Q: What are the target and the starting binder?

A: The target is bacterial small ribosomal subunit protein bS6: MKKYELMTIAKITLGEDGARALSNSIKDLISSTKGKVLNSDFWGKRKFAYEINHNQEGFYEVIDFEIEADAVATLKNQLNLQDGLVRYLISATK

The starting binder is a nanobody: DVQLVESGGGLVQPGGSLRLSCAASESISGFIAMAWYRQGPGEQRELVAVILAHGLTDYADSVKGRFTISRDNAKNMVYLLMSNLRPEDTAVYYCNRKRGGPWGQGTQVTVSS

A model of the two together, with the target as the first chain:
Amino acid sequence: MKKYELMTIAKITLGEDGARALSNSIKDLISSTKGKVLNSDFWGKRKFAYEINHNQEGFYEVIDFEIEADAVATLKNQLNLQDGLVRYLISATK
Amino acid sequence: DVQLVESGGGLVQPGGSLRLSCAASESISGFIAMAWYRQGPGEQRELVAVILAHGLTDYADSVKGRFTISRDNAKNMVYLLMSNLRPEDTAVYYCNRKRGGPWGQGTQVTVSS
Repeated sequence: MKKYELMTIAKITLGEDGARALSNSIKDLISSTKGKVLNSDFWGKRKFAYEINHNQEGFYEVIDFEIEADAVATLKNQLNLQDGLVRYLISATK
Repeated sequence: DVQLVESGGGLVQPGGSLRLSCAASESISGFIAMAWYRQGPGEQRELVAVILAHGLTDYADSVKGRFTISRDNAKNMVYLLMSNLRPEDTAVYYCNRKRGGPWGQGTQVTVSS
């Protein structure tokens, strides 16, 4: 298995409770692709600038996890189907 | 585990400036977020500033406009430039990528006339 960080941005309209429910669903997706969640840091509501004259407000979380490298594409496909997830980023940490 | 060492603290007068440094024992380029925290006497540790891998930042309301977080992935360094310091900024400052620890020794900042 290889170590990764996943950053997720949940829609602000979900509210904190909805964002935490989405977070649990995402952790279940990691487990269902035979990954293992190592740590989860819920940052709460944040507003980061992502583009010139644009900001991305949402509920931010960083999840440390392990998974087989060949399962990452499957995880990404599942993440792309999550309606409440505005954006995510996966980074290998070794 | 990455080891993070804070430095650059000291005694400064109100309105003064300091630059804190955080040296990492290994590459930080794979870490999505790096952050500075502080803990004042008898207080809980609080988030001060966070920077993402591609340079986007956010700050606690109490420090917006006065503090600037930056990261240098090539040097494995994270910085906090503190300007217009106030007595309320007196705290031990910590850098970390995880909110739950582990924590280093931190660096003491004391703002006193």

Numbering is sequential along each chain, rather than by an antibody scheme.

Q: Where does the nanobody sit?

A: Across the target's strands. CDR1 lies near target Glu5, Met7 and Ser91, CDR2 near Trp43, Arg46 and Phe48, and CDR3 near Asp41 and Asp64. All structures and binding effects here, however plausible, are computed rather than measured.

Q: What happens with tyrosine in place of Gly30 and threonine in place of Val50? In CDR1, Gly30's backbone hydrogen-bonds to target Ser91; in CDR2, Val50 rests against target Trp43 and Phe48.

A: Predicted binding is reduced, and no reliable pose emerges. Tyrosine may crowd the loop, or threonine's hydroxyl may suit the aromatic patch poorly.

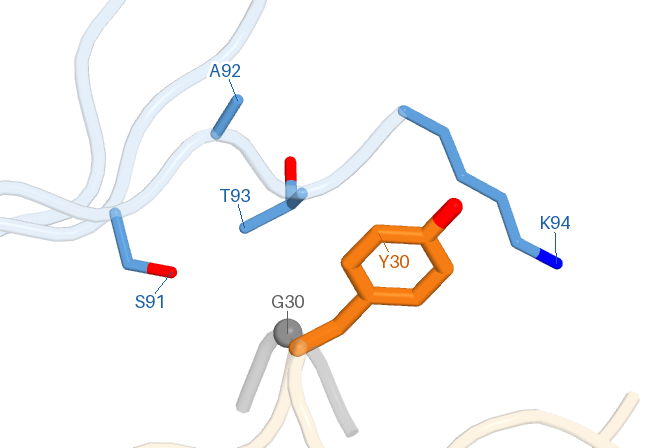
Tyrosine in place of Gly30 near target Ser91 and Thr93, with the old residue gray, the new orange and the target blue. The close-ups each come from a single predicted structure, whose polar contacts are dashed; only those that persist from model to model count as bonds in the text.

Q: How about valine in place of Gly55, phenylalanine in place of Asp58 and leucine in place of Arg99? In CDR2, Gly55 has no lasting contact, while Asp58 salt-bridges target Arg46 and touches Phe48. CDR3's Arg99 meets target Asp41, Phe42 and Trp43.

A: Predicted binding is greatly improved, making this the baseline. Val55 grazes target Ala49 and Tyr50, Phe58 lies against Arg46 and Phe48, and Leu99 covers Asp41, Phe42 and Trp43, keeping a backbone hydrogen bond to Asp41. Covering aromatic surface with nonpolar groups probably helps, though the mutations share the credit.

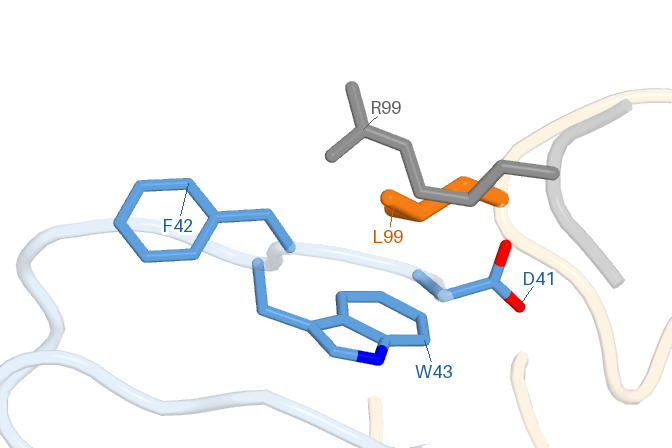
Leucine in place of Arg99, beside target Asp41, Phe42 and Trp43.

Q: And proline in place of Leu56, with tyrosine in place of Lys98? CDR2's Leu56 contacts target Met7, Phe48 and Tyr50; CDR3's Lys98 salt-bridges target Asp64.

A: The design is predicted to bind much more weakly, with its placement uncertain. Proline could distort CDR2, and tyrosine cannot supply lysine's charge.

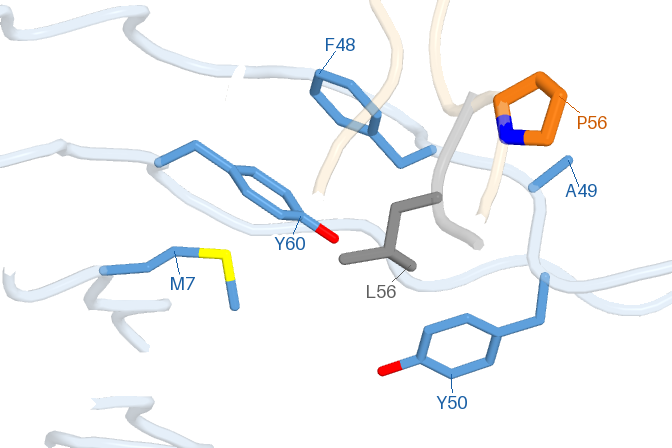
Proline in place of Leu56, near target Met7, Phe48 and Tyr50.

Q: What of lysine in place of Phe31, proline in place of Thr57 and tyrosine in place of Phe58? CDR1's Phe31 touches target Thr93, CDR2's Thr57 hydrogen-bonds backbone to backbone with target Ala49, and Phe58 meets Arg46 and Phe48.

A: This is computed to be strongly unfavorable, and yields no dependable pose. Proline lacks an amide hydrogen and could disrupt the backbone pairing, but its effect isn't isolated.

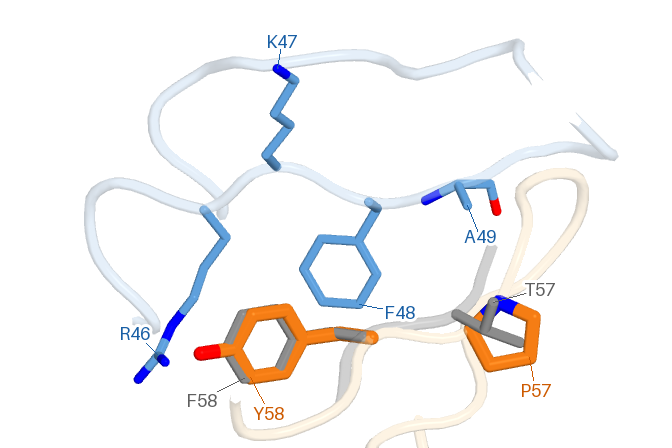
Tyrosine in place of Phe58 and proline in place of Thr57, near target Arg46, Phe48 and Ala49.

Q: Take alanine in place of Ser29 and phenylalanine in place of Leu52. CDR1's Ser29 brushes target Ser91; CDR2's Leu52 contacts target Met7, Phe48 and Tyr60.

A: Predicted binding is essentially unchanged, so the baseline stays. Ala29 remains peripheral, while Phe52 additionally reaches target Trp43 and Val62. The patch seems to accept a ring, but more contact need not mean a better design.

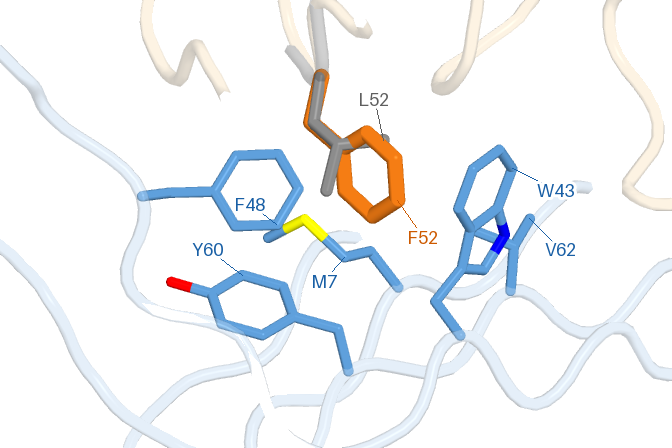
Phenylalanine in place of Leu52, among target Met7, Trp43, Phe48, Tyr60 and Val62.

Q: What about tyrosine in place of Phe31, methionine in place of Phe58 and leucine in place of Arg97? Phe31 touches target Thr93, Phe58 meets Arg46 and Phe48, and CDR3's Arg97 salt-bridges target Glu5.

A: Predicted binding is sharply reduced. Tyr31 and Met58 keep their partners, but Leu97 only skims Glu5, and the nanobody's Ile32 and Leu47 shed contacts. The lost charge pair is a plausible cause.

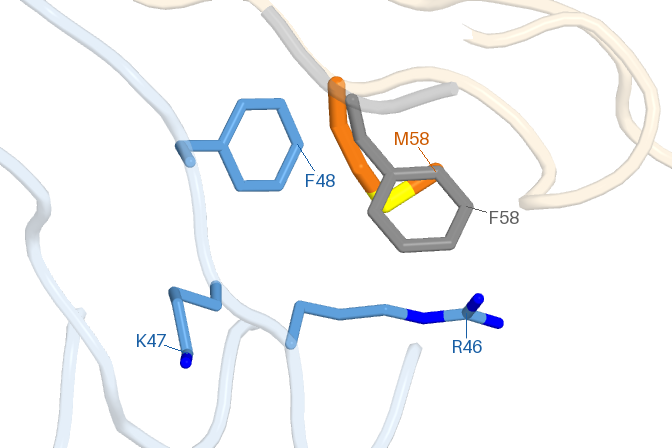
Methionine in place of Phe58, beside target Arg46 and Phe48.

Q: Suppose we have glycine in place of Val55, isoleucine in place of Thr57 and aspartate in place of Phe58. Val55 grazes target Ala49 and Tyr50, Thr57 bonds to Ala49's backbone, and Phe58 meets Arg46 and Phe48.

A: That design is predicted to bind far more weakly. The backbone bond disappears, Asp58 touches target Trp43 without pairing with Arg46, and the nanobody's Leu52 leaves target Phe48 and Tyr60. CDR2 appears to slip from its seat.

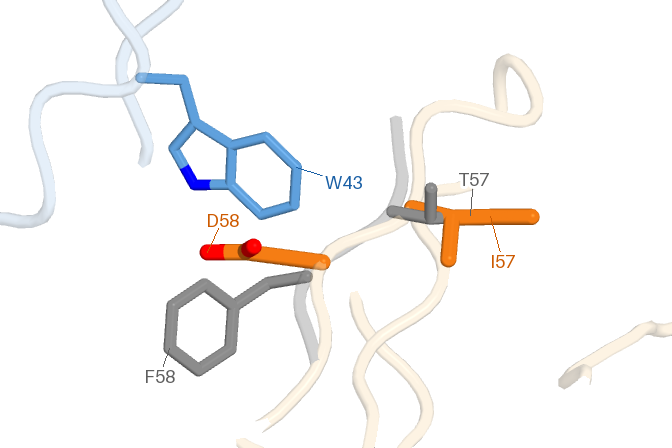
Aspartate in place of Phe58 and isoleucine in place of Thr57, with target Trp43.

Q: And simply leucine in place of Phe58, whose ring lies against target Arg46 and Phe48?

A: Predicted binding is improved, and Leu58 joins the baseline. It retains only the Phe48 contact, so the contacts don't explain the gain. A smaller nonpolar side chain may fit more comfortably.

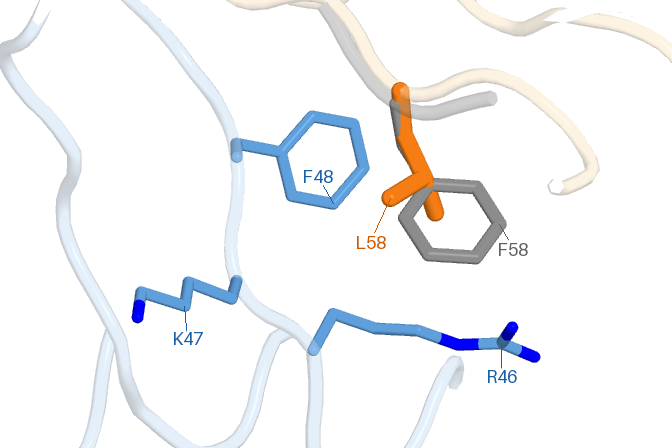
Leucine in place of Phe58, beside target Arg46 and Phe48.

Q: What does threonine in place of Ala33 do? This CDR1 alanine lightly touches target Glu5 and Trp43.

A: It is computed to be highly unfavorable, leaving no trustworthy pose. There may be little room for a larger, polar side chain, despite alanine's faint contact.

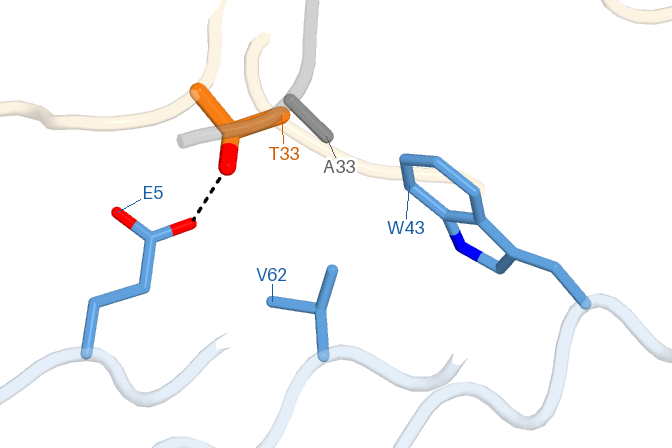
Threonine in place of Ala33, near target Glu5, Trp43 and Val62.

Q: Consider methionine in place of Leu56, glutamate in place of Thr57 and phenylalanine in place of Leu99. Leu56 contacts target Met7, Phe48 and Tyr50, Thr57 bonds to Ala49, and Leu99 covers Asp41, Phe42 and Trp43.

A: Predicted binding is heavily reduced. Met56 trades target Met7 and Phe48 for Gln56 and Arg87, Glu57 loses the backbone bond, and Phe99 shifts from Phe42 toward Arg46. The new contacts apparently cannot make up for a displaced CDR2.

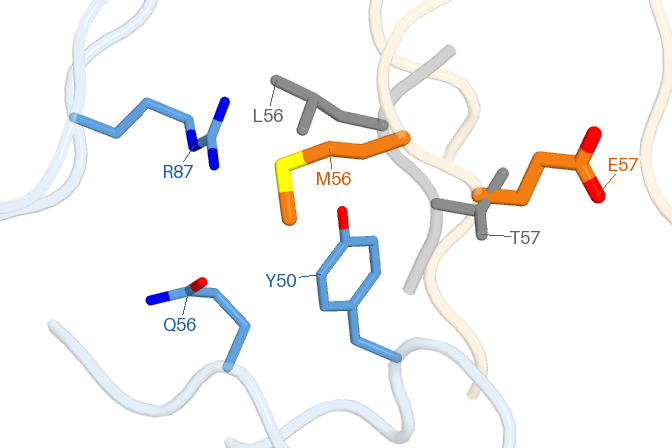
Methionine in place of Leu56 and glutamate in place of Thr57, with target Tyr50, Gln56 and Arg87.

Q: How do serine in place of Gly30 and valine in place of Leu99 fare? Gly30 bonds to target Ser91; Leu99 covers Asp41, Phe42 and Trp43.

A: Together they are computed to be very unfavorable. Ser30 keeps the bond and touches target Thr93, which the nanobody's Phe31 loses. Val99 gives up Phe42 and the backbone bond to Asp41. Serine may disturb CDR1, or valine may be too short.

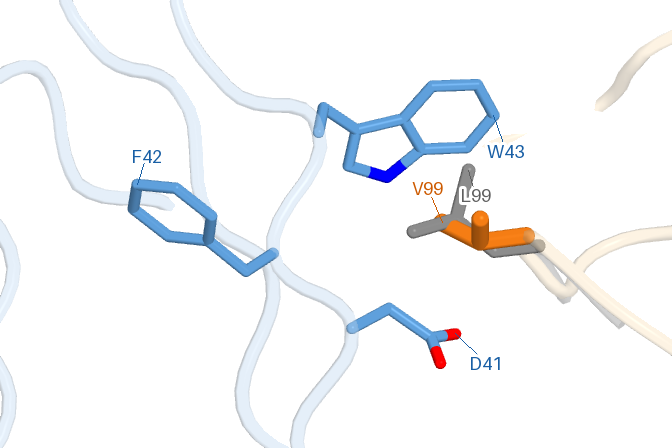
Valine in place of Leu99, beside target Asp41, Phe42 and Trp43.

Q: And tyrosine in place of Leu56 with leucine in place of Arg97? Leu56 sits against target Met7, Phe48 and Tyr50; Arg97 salt-bridges Glu5 and Asp64.

A: Predicted binding is greatly reduced, and the pose is unresolved. Leucine cannot pair with those acids, and tyrosine may be too bulky; either could be responsible.

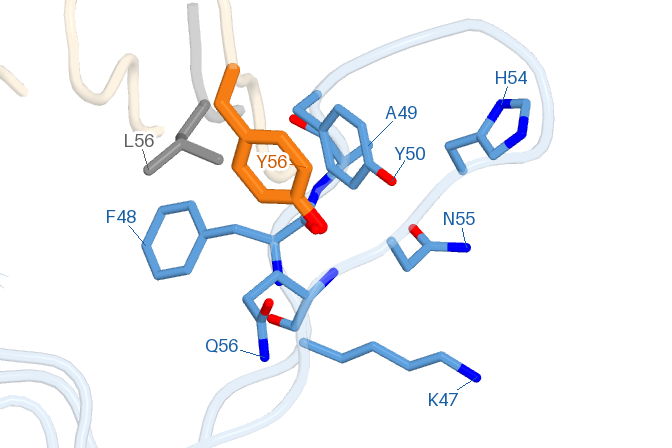
Tyrosine in place of Leu56, near target Phe48, Ala49 and Tyr50.

Q: What about aspartate in place of Leu58 and arginine in place of Leu99, both starting residues? Leu58 touches target Phe48; Leu99 covers Asp41, Phe42 and Trp43.

A: The design is predicted to bind more weakly. Asp58 regains its salt bridge with target Arg46, and Arg99 bonds to Phe42's backbone but lies near Arg46's like charge. Repulsion and the cost of shedding water may outweigh those bonds.

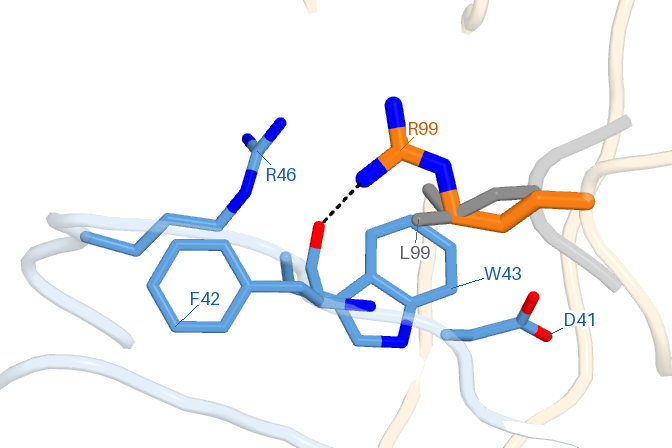
Arginine in place of Leu99, with target Asp41, Phe42, Trp43 and Arg46.

Q: What comes of methionine in place of Leu52 and glutamate in place of His54? Leu52 contacts target Met7, Phe48 and Tyr60; CDR2's His54 has no consistent partner.

A: This design is predicted to bind more tightly and becomes the baseline. Met52 exchanges target Tyr60 for Trp43 and Val62, and the nanobody's Leu58 now reaches Arg46. Phenylalanine reached Trp43 and Val62 without benefit, so methionine's flexibility may matter. Glu54 makes no lasting contact, but could still contribute.

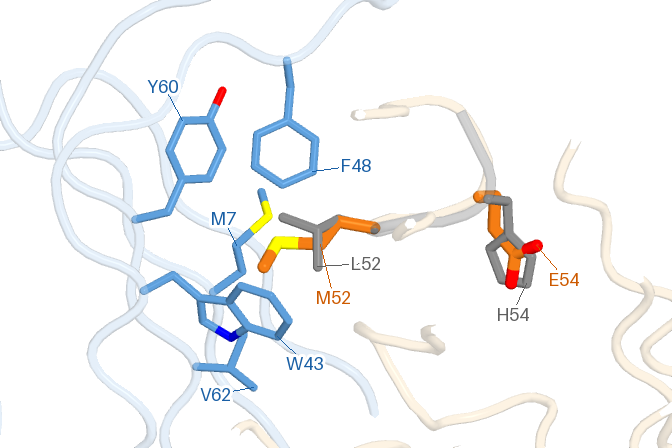
Methionine in place of Leu52 and glutamate in place of His54, with target Met7, Trp43, Phe48 and Val62.

Q: And asparagine in place of Leu99, which covers target Asp41, Phe42 and Trp43?

A: Predicted binding is reduced. Asn99 keeps the Asp41 bond and adds one to Phe42's backbone, but nestles only against Trp43. Leucine's nonpolar coverage seems worth more than the added bond.

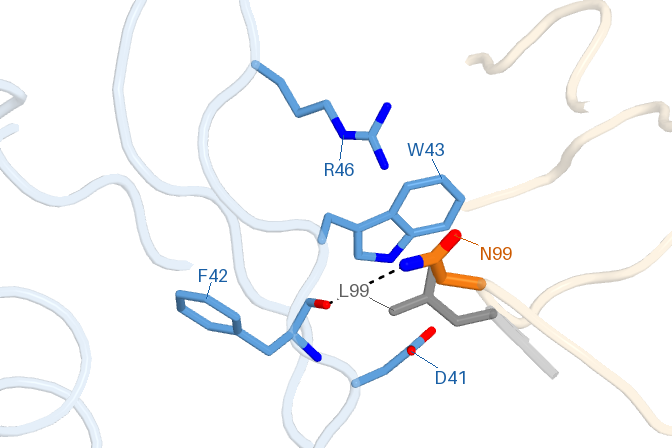
Asparagine in place of Leu99, near target Asp41, Phe42 and Trp43.

Q: What about leucine in place of Gly30 and serine in place of Ala33? Gly30 bonds to target Ser91; Ala33 brushes Glu5, Trp43 and Val62.

A: The pair is computed to be strongly unfavorable, with no settled pose. CDR1 may need glycine's backbone freedom, alanine's small nonpolar side chain, or both.

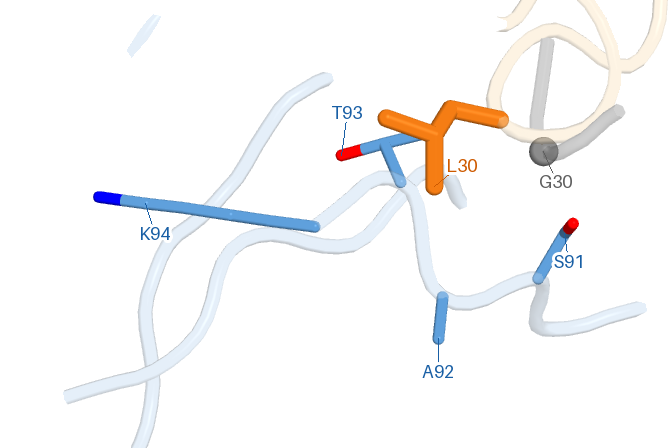
Leucine in place of Gly30, near target Ser91 and Thr93.

Q: Which design is best overall?

A: The one carrying Met52, Glu54, Val55, Leu58 and Leu99, which is predicted to bind far more tightly than the start, with a confidently modelled interface: DVQLVESGGGLVQPGGSLRLSCAASESISGFIAMAWYRQGPGEQRELVAVIMAEVLTLYADSVKGRFTISRDNAKNMVYLLMSNLRPEDTAVYYCNRKLGGPWGQGTQVTVSS

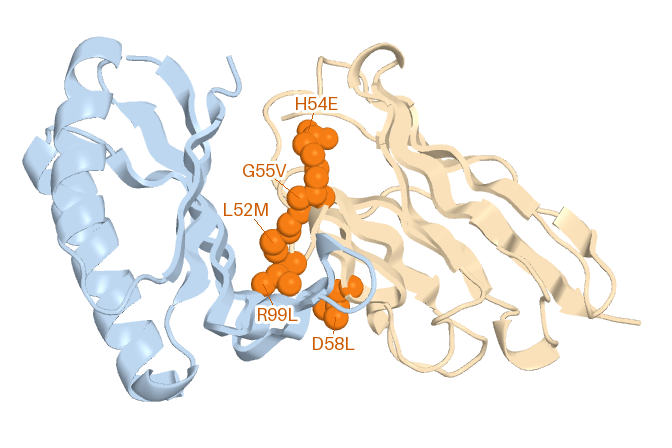
The final complex, with the target pale blue, the nanobody pale orange and the changed side chains as orange spheres.

Q: So what does this target want from a binder?

A: The predictions favor nonpolar, mostly aliphatic side chains over target Met7, Trp43, Phe48 and Val62, supplied by the nanobody's Ile32, Leu47, Val50, Met52, Leu56, Leu58 and Leu99. Single mutations support leucine over phenylalanine at 58 and over asparagine at 99.

Around that core, they favor positive Arg97 and Lys98 facing the target's acidic Glu5 and Asp64, and backbone bonds from Gly30, Ile32, Thr57 and Leu99 to target Ser91, Glu5, Ala49 and Asp41, respectively.

They argue against enlarging Ala33 or restoring the charged residues at 58 and 99 together. Replacing Gly30, Leu56, Thr57 or Arg97 also looks risky, though those mutations only appear in combination with others.